User: The target is a dTTP/UTP pyrophosphatase from Bacteroidota, possibly just one domain, and the binder is a 91-residue minibinder.

Target sequence: MNKVQIYLASGSPRRQQILRDAGFDFQLWKMDVDEQFPPEMPAEDVPSYLAAKKMYAAARQLHDKDGVIITADTVVILNGRIIGKPEDEADACNILSRLAGQTHTVITAVCLRKGASEQIITSETKVFMLPMSMEEIRHYVVTARPLDKAGAYAIQEWVGLARISRIEGDYYNVVGFPMSAVYPHLKALLEESD

Starting binder: MDIKEVIEKIYSLDDSEQEVVFLFAFAKASNKILKKLDKGGDEEELKEELKEAVKSALKKLEKLYKNDPEGKKAIKKIKKKLEKLLEELDE

This is the structural model for those sequences.
């Protein structure tokens, strides 16, 4: 039978790999959508809002095509505030010193759209980070250069290996795509007739 | 205009942050209305449901921008556009 086309509107290599490893073929759809959000928006709503914002742009551009569109957004939240990407190495160190020894939350929202059908799937993971010395933090920042990552770390790197003792939730949600939550919904859309 | 056409026109309002926030706040209710329409729901009840969904989303938008004078100006423009679209339901 003909395969339903999937359009992944995300530049994240990690999301691309997760979707591919889960057994889905897809076409990348490149877009420039700014990630600004209202400053008074509750932090837990921001990833859903940004995924939807990206979806509105993608759906307009793909209006004349059949298929499933996927957008996503991931935020790191500490004490009710979003922790963005560091501006420089000093900021990365500051971010990590604030996360060290505390529990933070990672929320990813994935928006799926086929025709008029749209749904947003969210996943939340608590991440328990052990204390780190400033020397350890500086070494990680200089060697891993986590300037393109919210929260200034990647769970698959040294910080995750040595200083994350526990997560409550989906590991792949922390990476950026909670495939176990998305999988049944995506499969259903692909198996839908008409 | 029918309910589906009005909803489609509402989703064309995406030029500003405030319009995108409105669409986000409106989406859950509009999706429910569209599903009820597809199942043969009562059009007059759904027209009222649409009007309430727009009002509810505008209240969320107003709360979010209560301390933002430029945001408030944008919301006034959005309200006027939405009121015009909703009037077309009653014609």
């Amino acid at each position: 039978m003909n395969k339903v086309q999937i359009y992944l509107a995300s530049g994240s290599p990690r999301r691309q790999q997760i979707l591919r490893d889960a057994g889905f073929d897809f076409q990348l759809w490149k877009m420039d959508v700014d990630e600004q959000f209202p400053p008074e928006m509750p932090a837990e709503d921001v990833p859903s809002y940004l995924a939807a914002k990206k979806m509105y742009a993608a759906a307009r551009q793909l209006h004349d095509k059949d298929g499933v569109i996927i957008t996503a957004d991931t935020v790191v939240i500490l004490n009710g505030r979003i922790i963005g990407k560091p501006e420089d190495e000093a900021d990365a160190c500051n971010i990590l010193s604030r996360l060290a020894g505390q529990t933070h939350t990672v929320i990813t929202a994935v928006c799926l759209r086929k025709g008029a059908s749209e749904q947003i799937i969210t996943s939340e993971t608590k991440v328990f980070m052990l204390p780190m010395s400033m020397e350890e933090i500086r070494h990680y920042v200089v060697t891993a250069r986590p300037l393109d990552k919210a929260g200034a770390y990647a769970i698959q790197e040294w910080v995750g290996l040595a200083r994350i003792s526990r997560i409550e939730g989906d590991y792949y949600n922390v990476v950026g795509f909670p495939m176990s939550a998305v999988y049944p919904h995506l499969k259903a859309l692909l198996e839908e007739s008409d | 205009m029918d309910i589906k056409e009005v909803i489609e026109k509402i989703y064309s309002l995406d030029d500003s942050e405030q319009e995108v926030v409105f669409l986000f706040a409106f989406a859950k209710a509009s999706n429910k209305i569209l599903k009820k329409l597809d199942k043969g729901g009562d059009e007059e009840e759904l027209k009222e449901e649409l009007k309430e969904a727009v009002k509810s989303a505008l209240k969320k938008l107003e709360k979010l921008y209560k301390n933002d004078p430029e945001g408030k100006k944008a919301i006034k423009k959005i309200k006027k556009k939405l009121e015009k679209l909703l009037e077309e339901l009653d014609e």

What is the site like?

Advisor: It includes a helical face of the target bearing Ser48, Tyr49, Ala52, Lys53, Tyr56 and Arg60, and a loop running from Asp34 to Met41. All structures and binding changes here are computed, not measured. Each candidate makes swaps in the parent, the best binder so far, and is compared with it.

User: Take Tyr11Leu with Phe24Ile. Binder Tyr11 rests on target Tyr56, while Phe24 contacts target Met41, Ser48, Tyr49, Ala52 and Tyr56.

Advisor: Predicted binding is much weaker, with no reliable placement of the binder. Losing aromatic surface may be responsible, but neither swap is isolated.

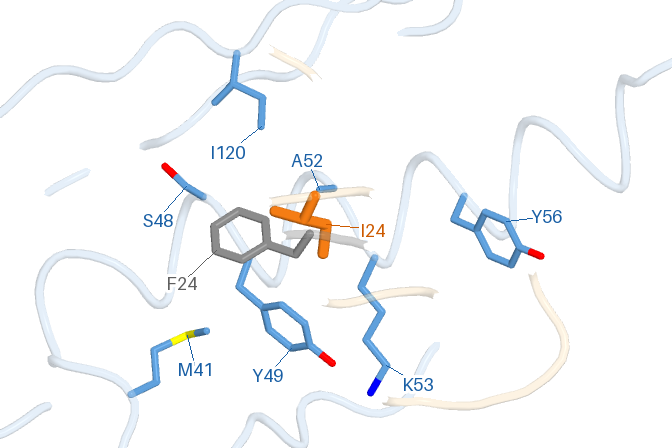
Phe24Ile near target Met41, Tyr49 and Tyr56, with the old side chain gray, the new one orange and target residues blue. Only one of the repeated predictions is pictured each time, with dashes for its possible hydrogen bonds; the text goes by what most predictions agree on, which may be fewer bonds.

User: What about Val21Ala? The valine touches target Pro38 and Tyr49.

Advisor: This is predicted to be beneficial, and becomes the parent. Ala21 keeps only Tyr49, while binder Glu17 gains a hydrogen bond to Tyr49 and a salt bridge to target Lys53, though it also nears the like-charged Asp34. A smaller side chain may let the helix settle better.

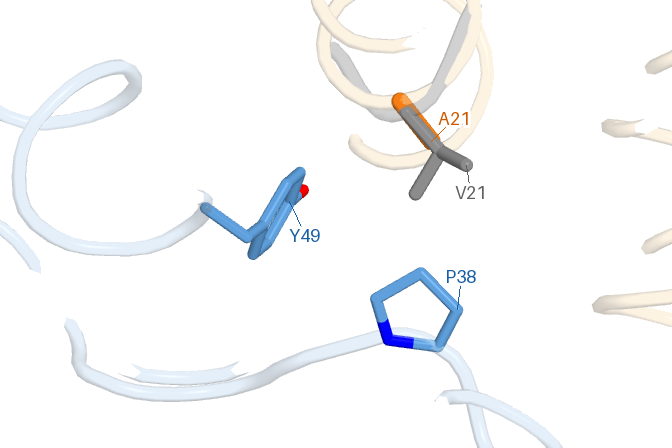
Val21Ala beside target Pro38 and Tyr49.

User: And Asp14Gln, Val20Leu, Phe24Leu and Asn31Asp? Asp14 forms a salt bridge with target Arg60, Val20 meets Tyr49, Lys53 and Tyr56, Phe24 spans Met41 to Tyr56, and Asn31 grazes Glu118.

Advisor: The set is predicted to be very damaging. Gln14 hydrogen-bonds to Tyr56 and Arg60, Leu20 loses Tyr49, Leu24 loses Met41, Ser48 and Tyr56, and Asp31 makes no lasting contact. Poorer packing is one plausible cause.

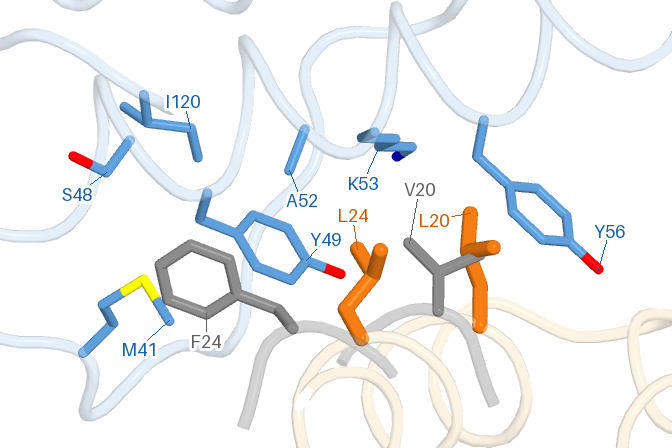
Phe24Leu and Val20Leu near target Tyr49, Ala52, Lys53 and Tyr56.

User: How do Tyr11Arg and Phe24Tyr fare? In this parent Tyr11 has no stable contact, and Phe24 still lies against target Met41, Ser48, Tyr49 and Ala52.

Advisor: Predicted binding is stronger, so both carry forward. Arg11 makes no stable contact either, and Tyr24 keeps the same partners, including a backbone-mediated hydrogen bond with target Tyr56. The contacts don't explain the gain.

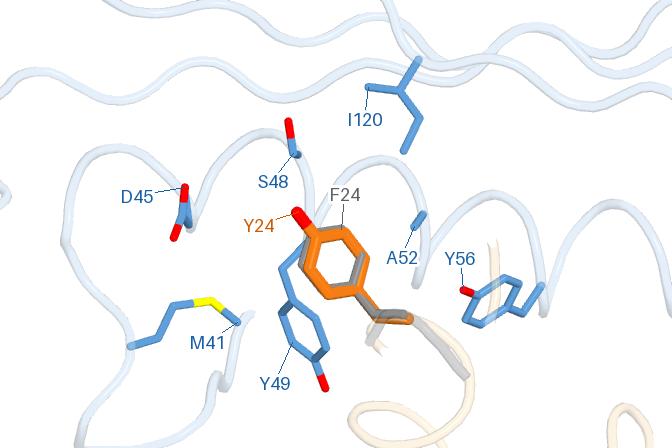
Phe24Tyr among target Met41, Asp45, Ser48, Tyr49 and Ala52.

User: Now Ala21Asp with Tyr24Asn, both at positions touching target Tyr49?

Advisor: The pair is predicted to be strongly deleterious, leaving the binding mode uncertain. Small polar groups probably suit this largely nonpolar patch poorly.

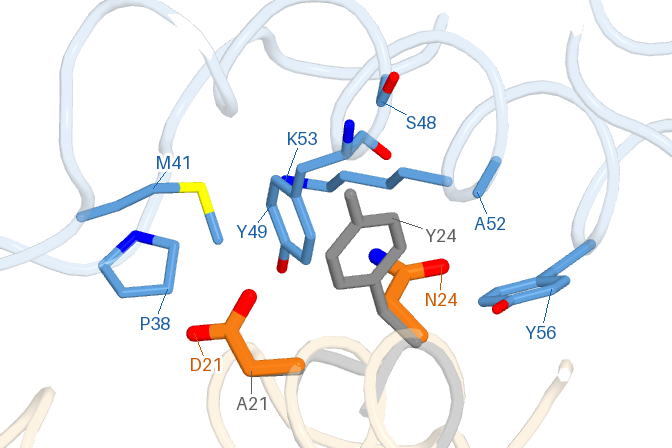
Tyr24Asn and Ala21Asp laid onto the parent's pose, near target Pro38, Met41 and Tyr49.

User: Consider Asp14Trp and Tyr65Gly. Asp14 pairs with target Arg60, and Tyr65 covers target Pro38 and Pro39.

Advisor: Predicted binding is far weaker. The binder shifts, with Trp14 against target Ala57 and Arg60 and Gly65 only brushing Glu40, and binder Leu64 loses its backbone hydrogen bond to Glu40. Losing either the salt bridge or the ring against the prolines could explain it.

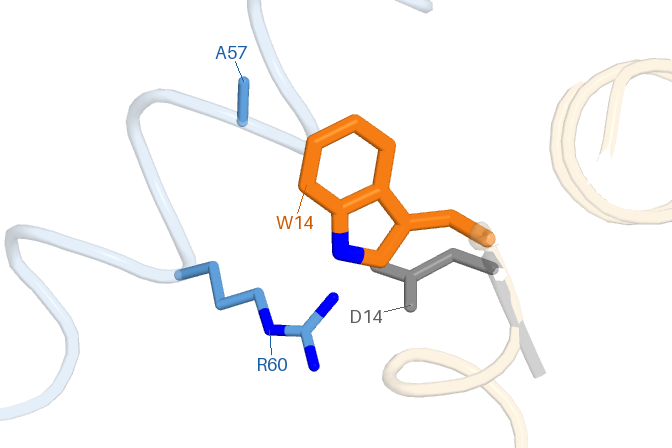
Asp14Trp beside target Ala57 and Arg60.

User: What does Tyr24Met do? The ring contacts target Met41, Ser48, Tyr49 and Ala52.

Advisor: It is predicted to be highly damaging. Met24 retains only Ser48 and Tyr49, and the backbone bond between binder Leu64 and target Glu40 disappears. As a lone swap, it suggests that hydrophobicity is not enough here: a broad, rigid ring seems needed.

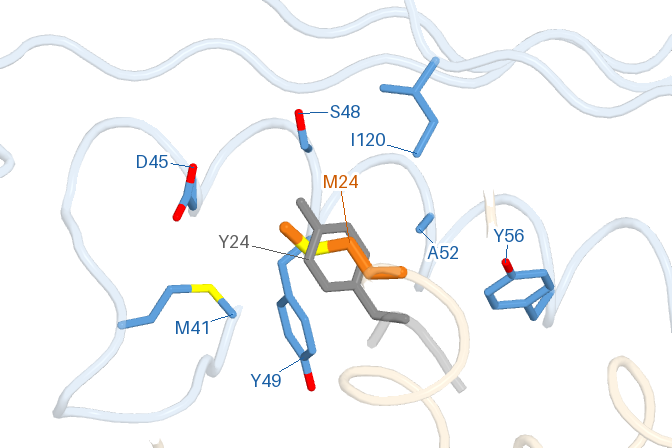
Tyr24Met near target Met41, Ser48, Tyr49 and Ala52.

User: And Leu23Met, where leucine leans on target Tyr56?

Advisor: That is predicted to be neutral, so the parent stays. Met23 also meets Tyr56, and binder Arg11 gains a backbone-mediated hydrogen bond with target Arg60. Either greasy side chain apparently serves.

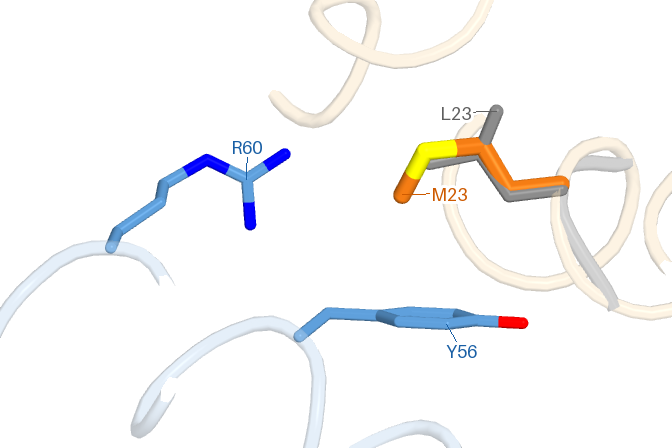
Leu23Met near target Tyr56 and Arg60.

User: Try Glu17Tyr with Leu64Ala. Glu17 touches target Gln36 near Asp34, while Leu64 contacts Pro38 and Met41 and bonds backbone to backbone with Glu40.

Advisor: Much weaker binding is predicted, without a dependable pose. Tyrosine might crowd a polar corner, or alanine might leave the target's loop unsupported.

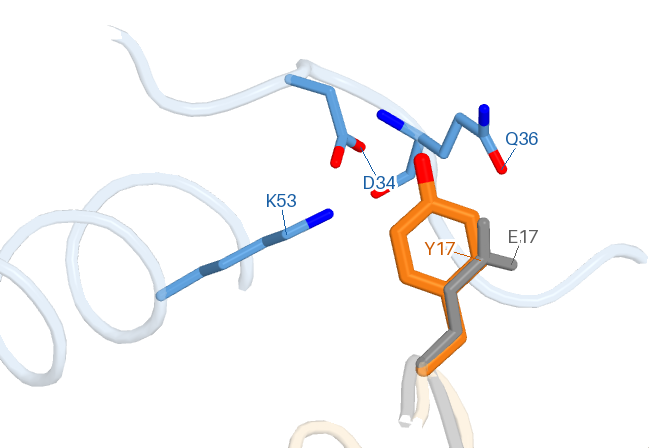
Glu17Tyr laid onto the parent's pose, near target Asp34, Gln36 and Lys53.

User: What of Tyr24Arg and Leu64Met? Both old residues touch target Met41, with Tyr24 also against Tyr49 and Leu64 against Pro38.

Advisor: Together they are predicted to be severely deleterious, and no convincing complex emerges. Trading a ring for a flexible, charged chain may be costly, though Met64 could contribute.

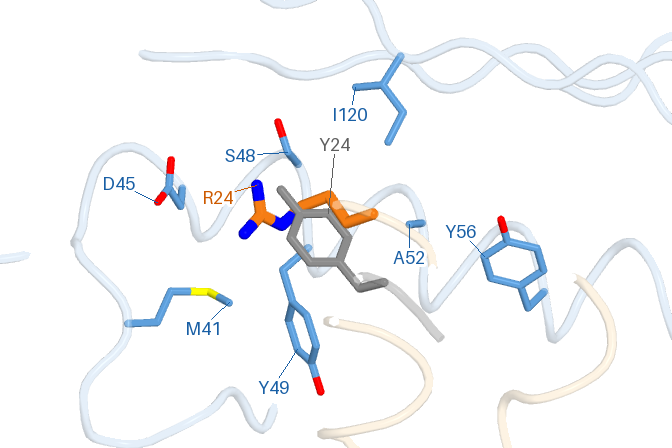
Tyr24Arg near target Met41, Asp45, Tyr49 and Tyr56.

User: How about Asp14Val, at the salt bridge with target Arg60?

Advisor: Predicted binding is much weaker. The binder moves, Val14 meets target Tyr56 instead, and binder Tyr24 loses target Ala52 and Tyr56. Valine's side chain cannot hydrogen-bond to Arg60, which may remove an anchor.

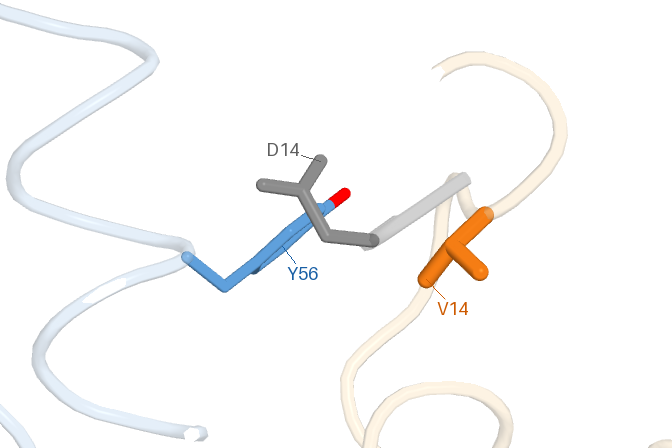
Asp14Val beside target Tyr56, with the old binder laid onto the new pose.

User: Take Asp14Thr, Glu17Asn, Leu23Val and Lys39Glu. Asp14 pairs with target Arg60, Glu17 sits by Gln36 and Asp34, Leu23 touches Tyr56, and binder Lys39 has no stable partner.

Advisor: The combination is predicted to be advantageous and becomes the parent. Thr14 rests on Tyr56 and hydrogen-bonds to Arg60, Asn17 hydrogen-bonds to Gln36, Lys53 and, through a backbone group, Tyr49. Val23 keeps Tyr56, and Glu39 stays unengaged. Threonine resembles valine but offers a hydroxyl, and asparagine likely relieves repulsion from Asp34, yet no single swap can be credited.

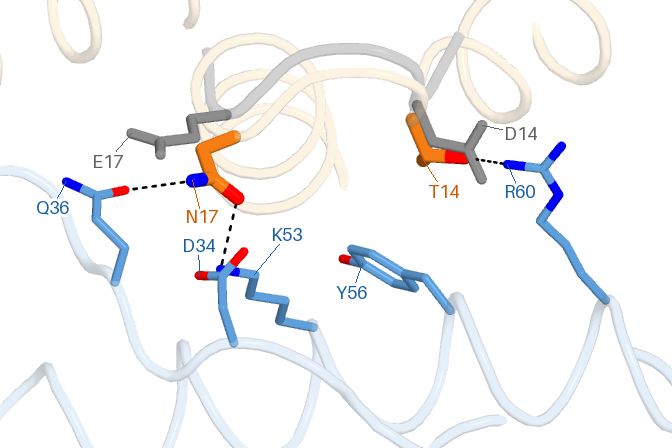
Glu17Asn and Asp14Thr near target Asp34, Gln36, Lys53, Tyr56 and Arg60.

User: And Ser16Thr, at a loop position with no lasting target contact?

Advisor: Predicted binding is essentially unchanged, and the parent stays. Thr16 also makes no lasting contact, which probably explains it.

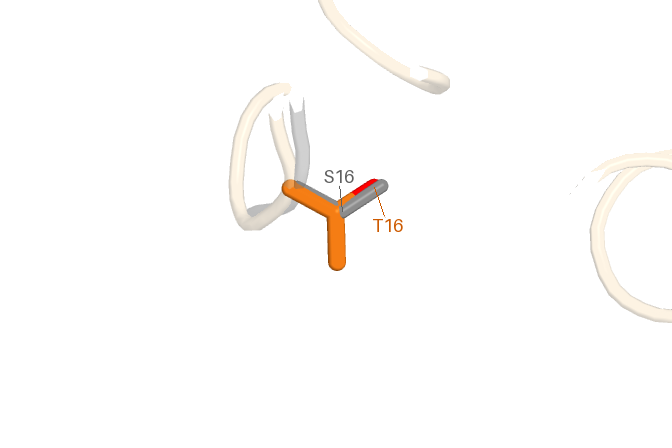
Ser16Thr, with no target residue close enough to draw.

User: What about Val20Thr? The valine nestles among target Tyr49, Lys53 and Tyr56.

Advisor: It is predicted to be tolerated, without a clear gain, so valine remains. Thr20 keeps those neighbors, suggesting that the matching branched shape is enough.

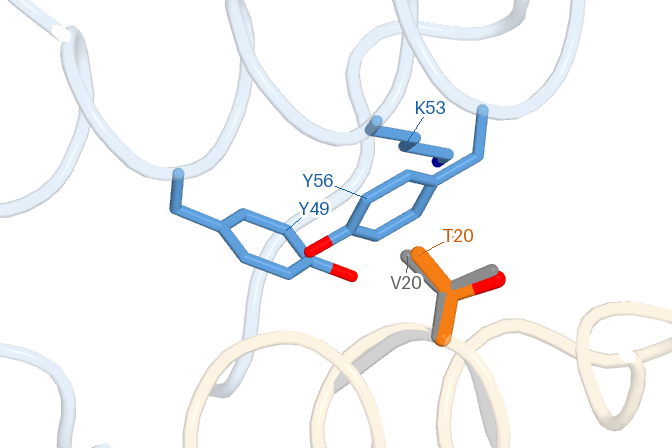
Val20Thr among target Tyr49, Lys53 and Tyr56.

User: Consider Lys63Glu, Leu64Asn, Tyr65Asp and Asp68Thr. Leu64 and Tyr65 cover target Pro38, with Met41 and Pro39 alongside, while Lys63 skims Glu40 and Asp68 skims Pro39.

Advisor: Predicted binding is far weaker, with no trustworthy placement. The set removes nonpolar packing and adds acids near Glu40, and either could hurt.

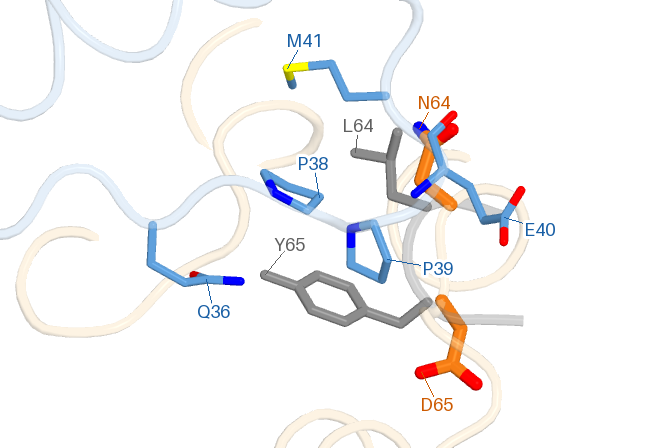
Leu64Asn and Tyr65Asp laid onto the parent's pose, near target Pro38, Pro39, Glu40 and Met41.

User: And Ser12Glu with Asn67Lys? Ser12 has no stable contact, and Asn67 hydrogen-bonds to target Glu40.

Advisor: This is predicted to be very deleterious, and the pose becomes uncertain. Lysine might seem a natural partner for glutamate, but asparagine's shorter reach may fit better. Glu12 cannot be ruled out as the cause.

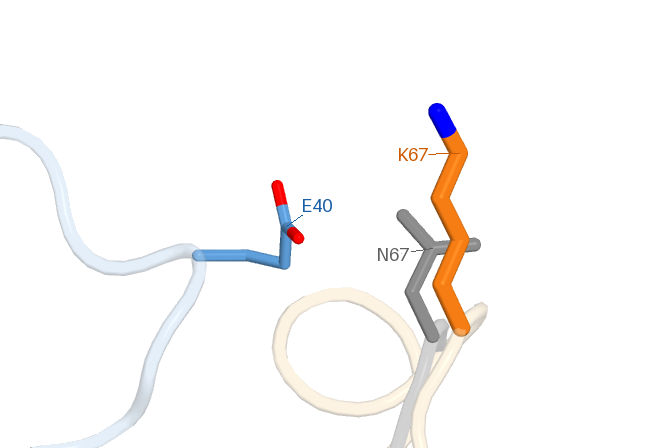
Asn67Lys laid onto the parent's pose, beside target Glu40.

User: Which design comes out best overall?

Advisor: The one carrying Tyr11Arg, Asp14Thr, Glu17Asn, Val21Ala, Leu23Val, Phe24Tyr and Lys39Glu. Its predicted binding is much stronger than the starting binder's, and its interface is modelled with confidence.

Final binder: MDIKEVIEKIRSLTDSNQEVAFVYAFAKASNKILKKLDEGGDEEELKEELKEAVKSALKKLEKLYKNDPEGKKAIKKIKKKLEKLLEELDE

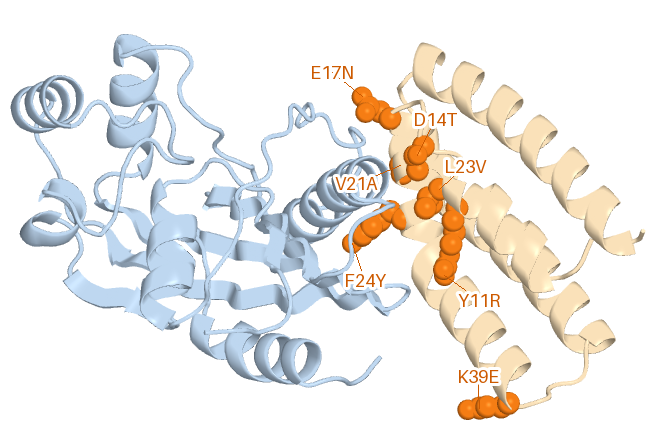
The final complex, with the target pale blue, the binder pale orange and side chains that differ from the start as orange spheres.

User: What does this target want from a binder?

Advisor: The predictions favor an aromatic ring at binder position 24, against target Ser48, Tyr49 and Ala52. Around it they favor compact side chains: alanine at 21, valine or threonine at 20, and a nonpolar residue at 23 against target Tyr56.

At the polar edges, they favor aspartate or threonine at 14 to engage target Arg60, which binder Asp15 also pairs with in the final model, and asparagine at 17 toward target Gln36 and Lys53. A hydrogen bond to Arg60 is no guarantee, since the candidate with Gln14 has one. Along the target's Pro38 to Met41 loop, they favor keeping binder Leu64, Tyr65 and Asn67, though these change only alongside other swaps.

They argue against a nonaromatic residue at 24, a nonpolar one at 14, and stripping away the side chains that cover the target's loop.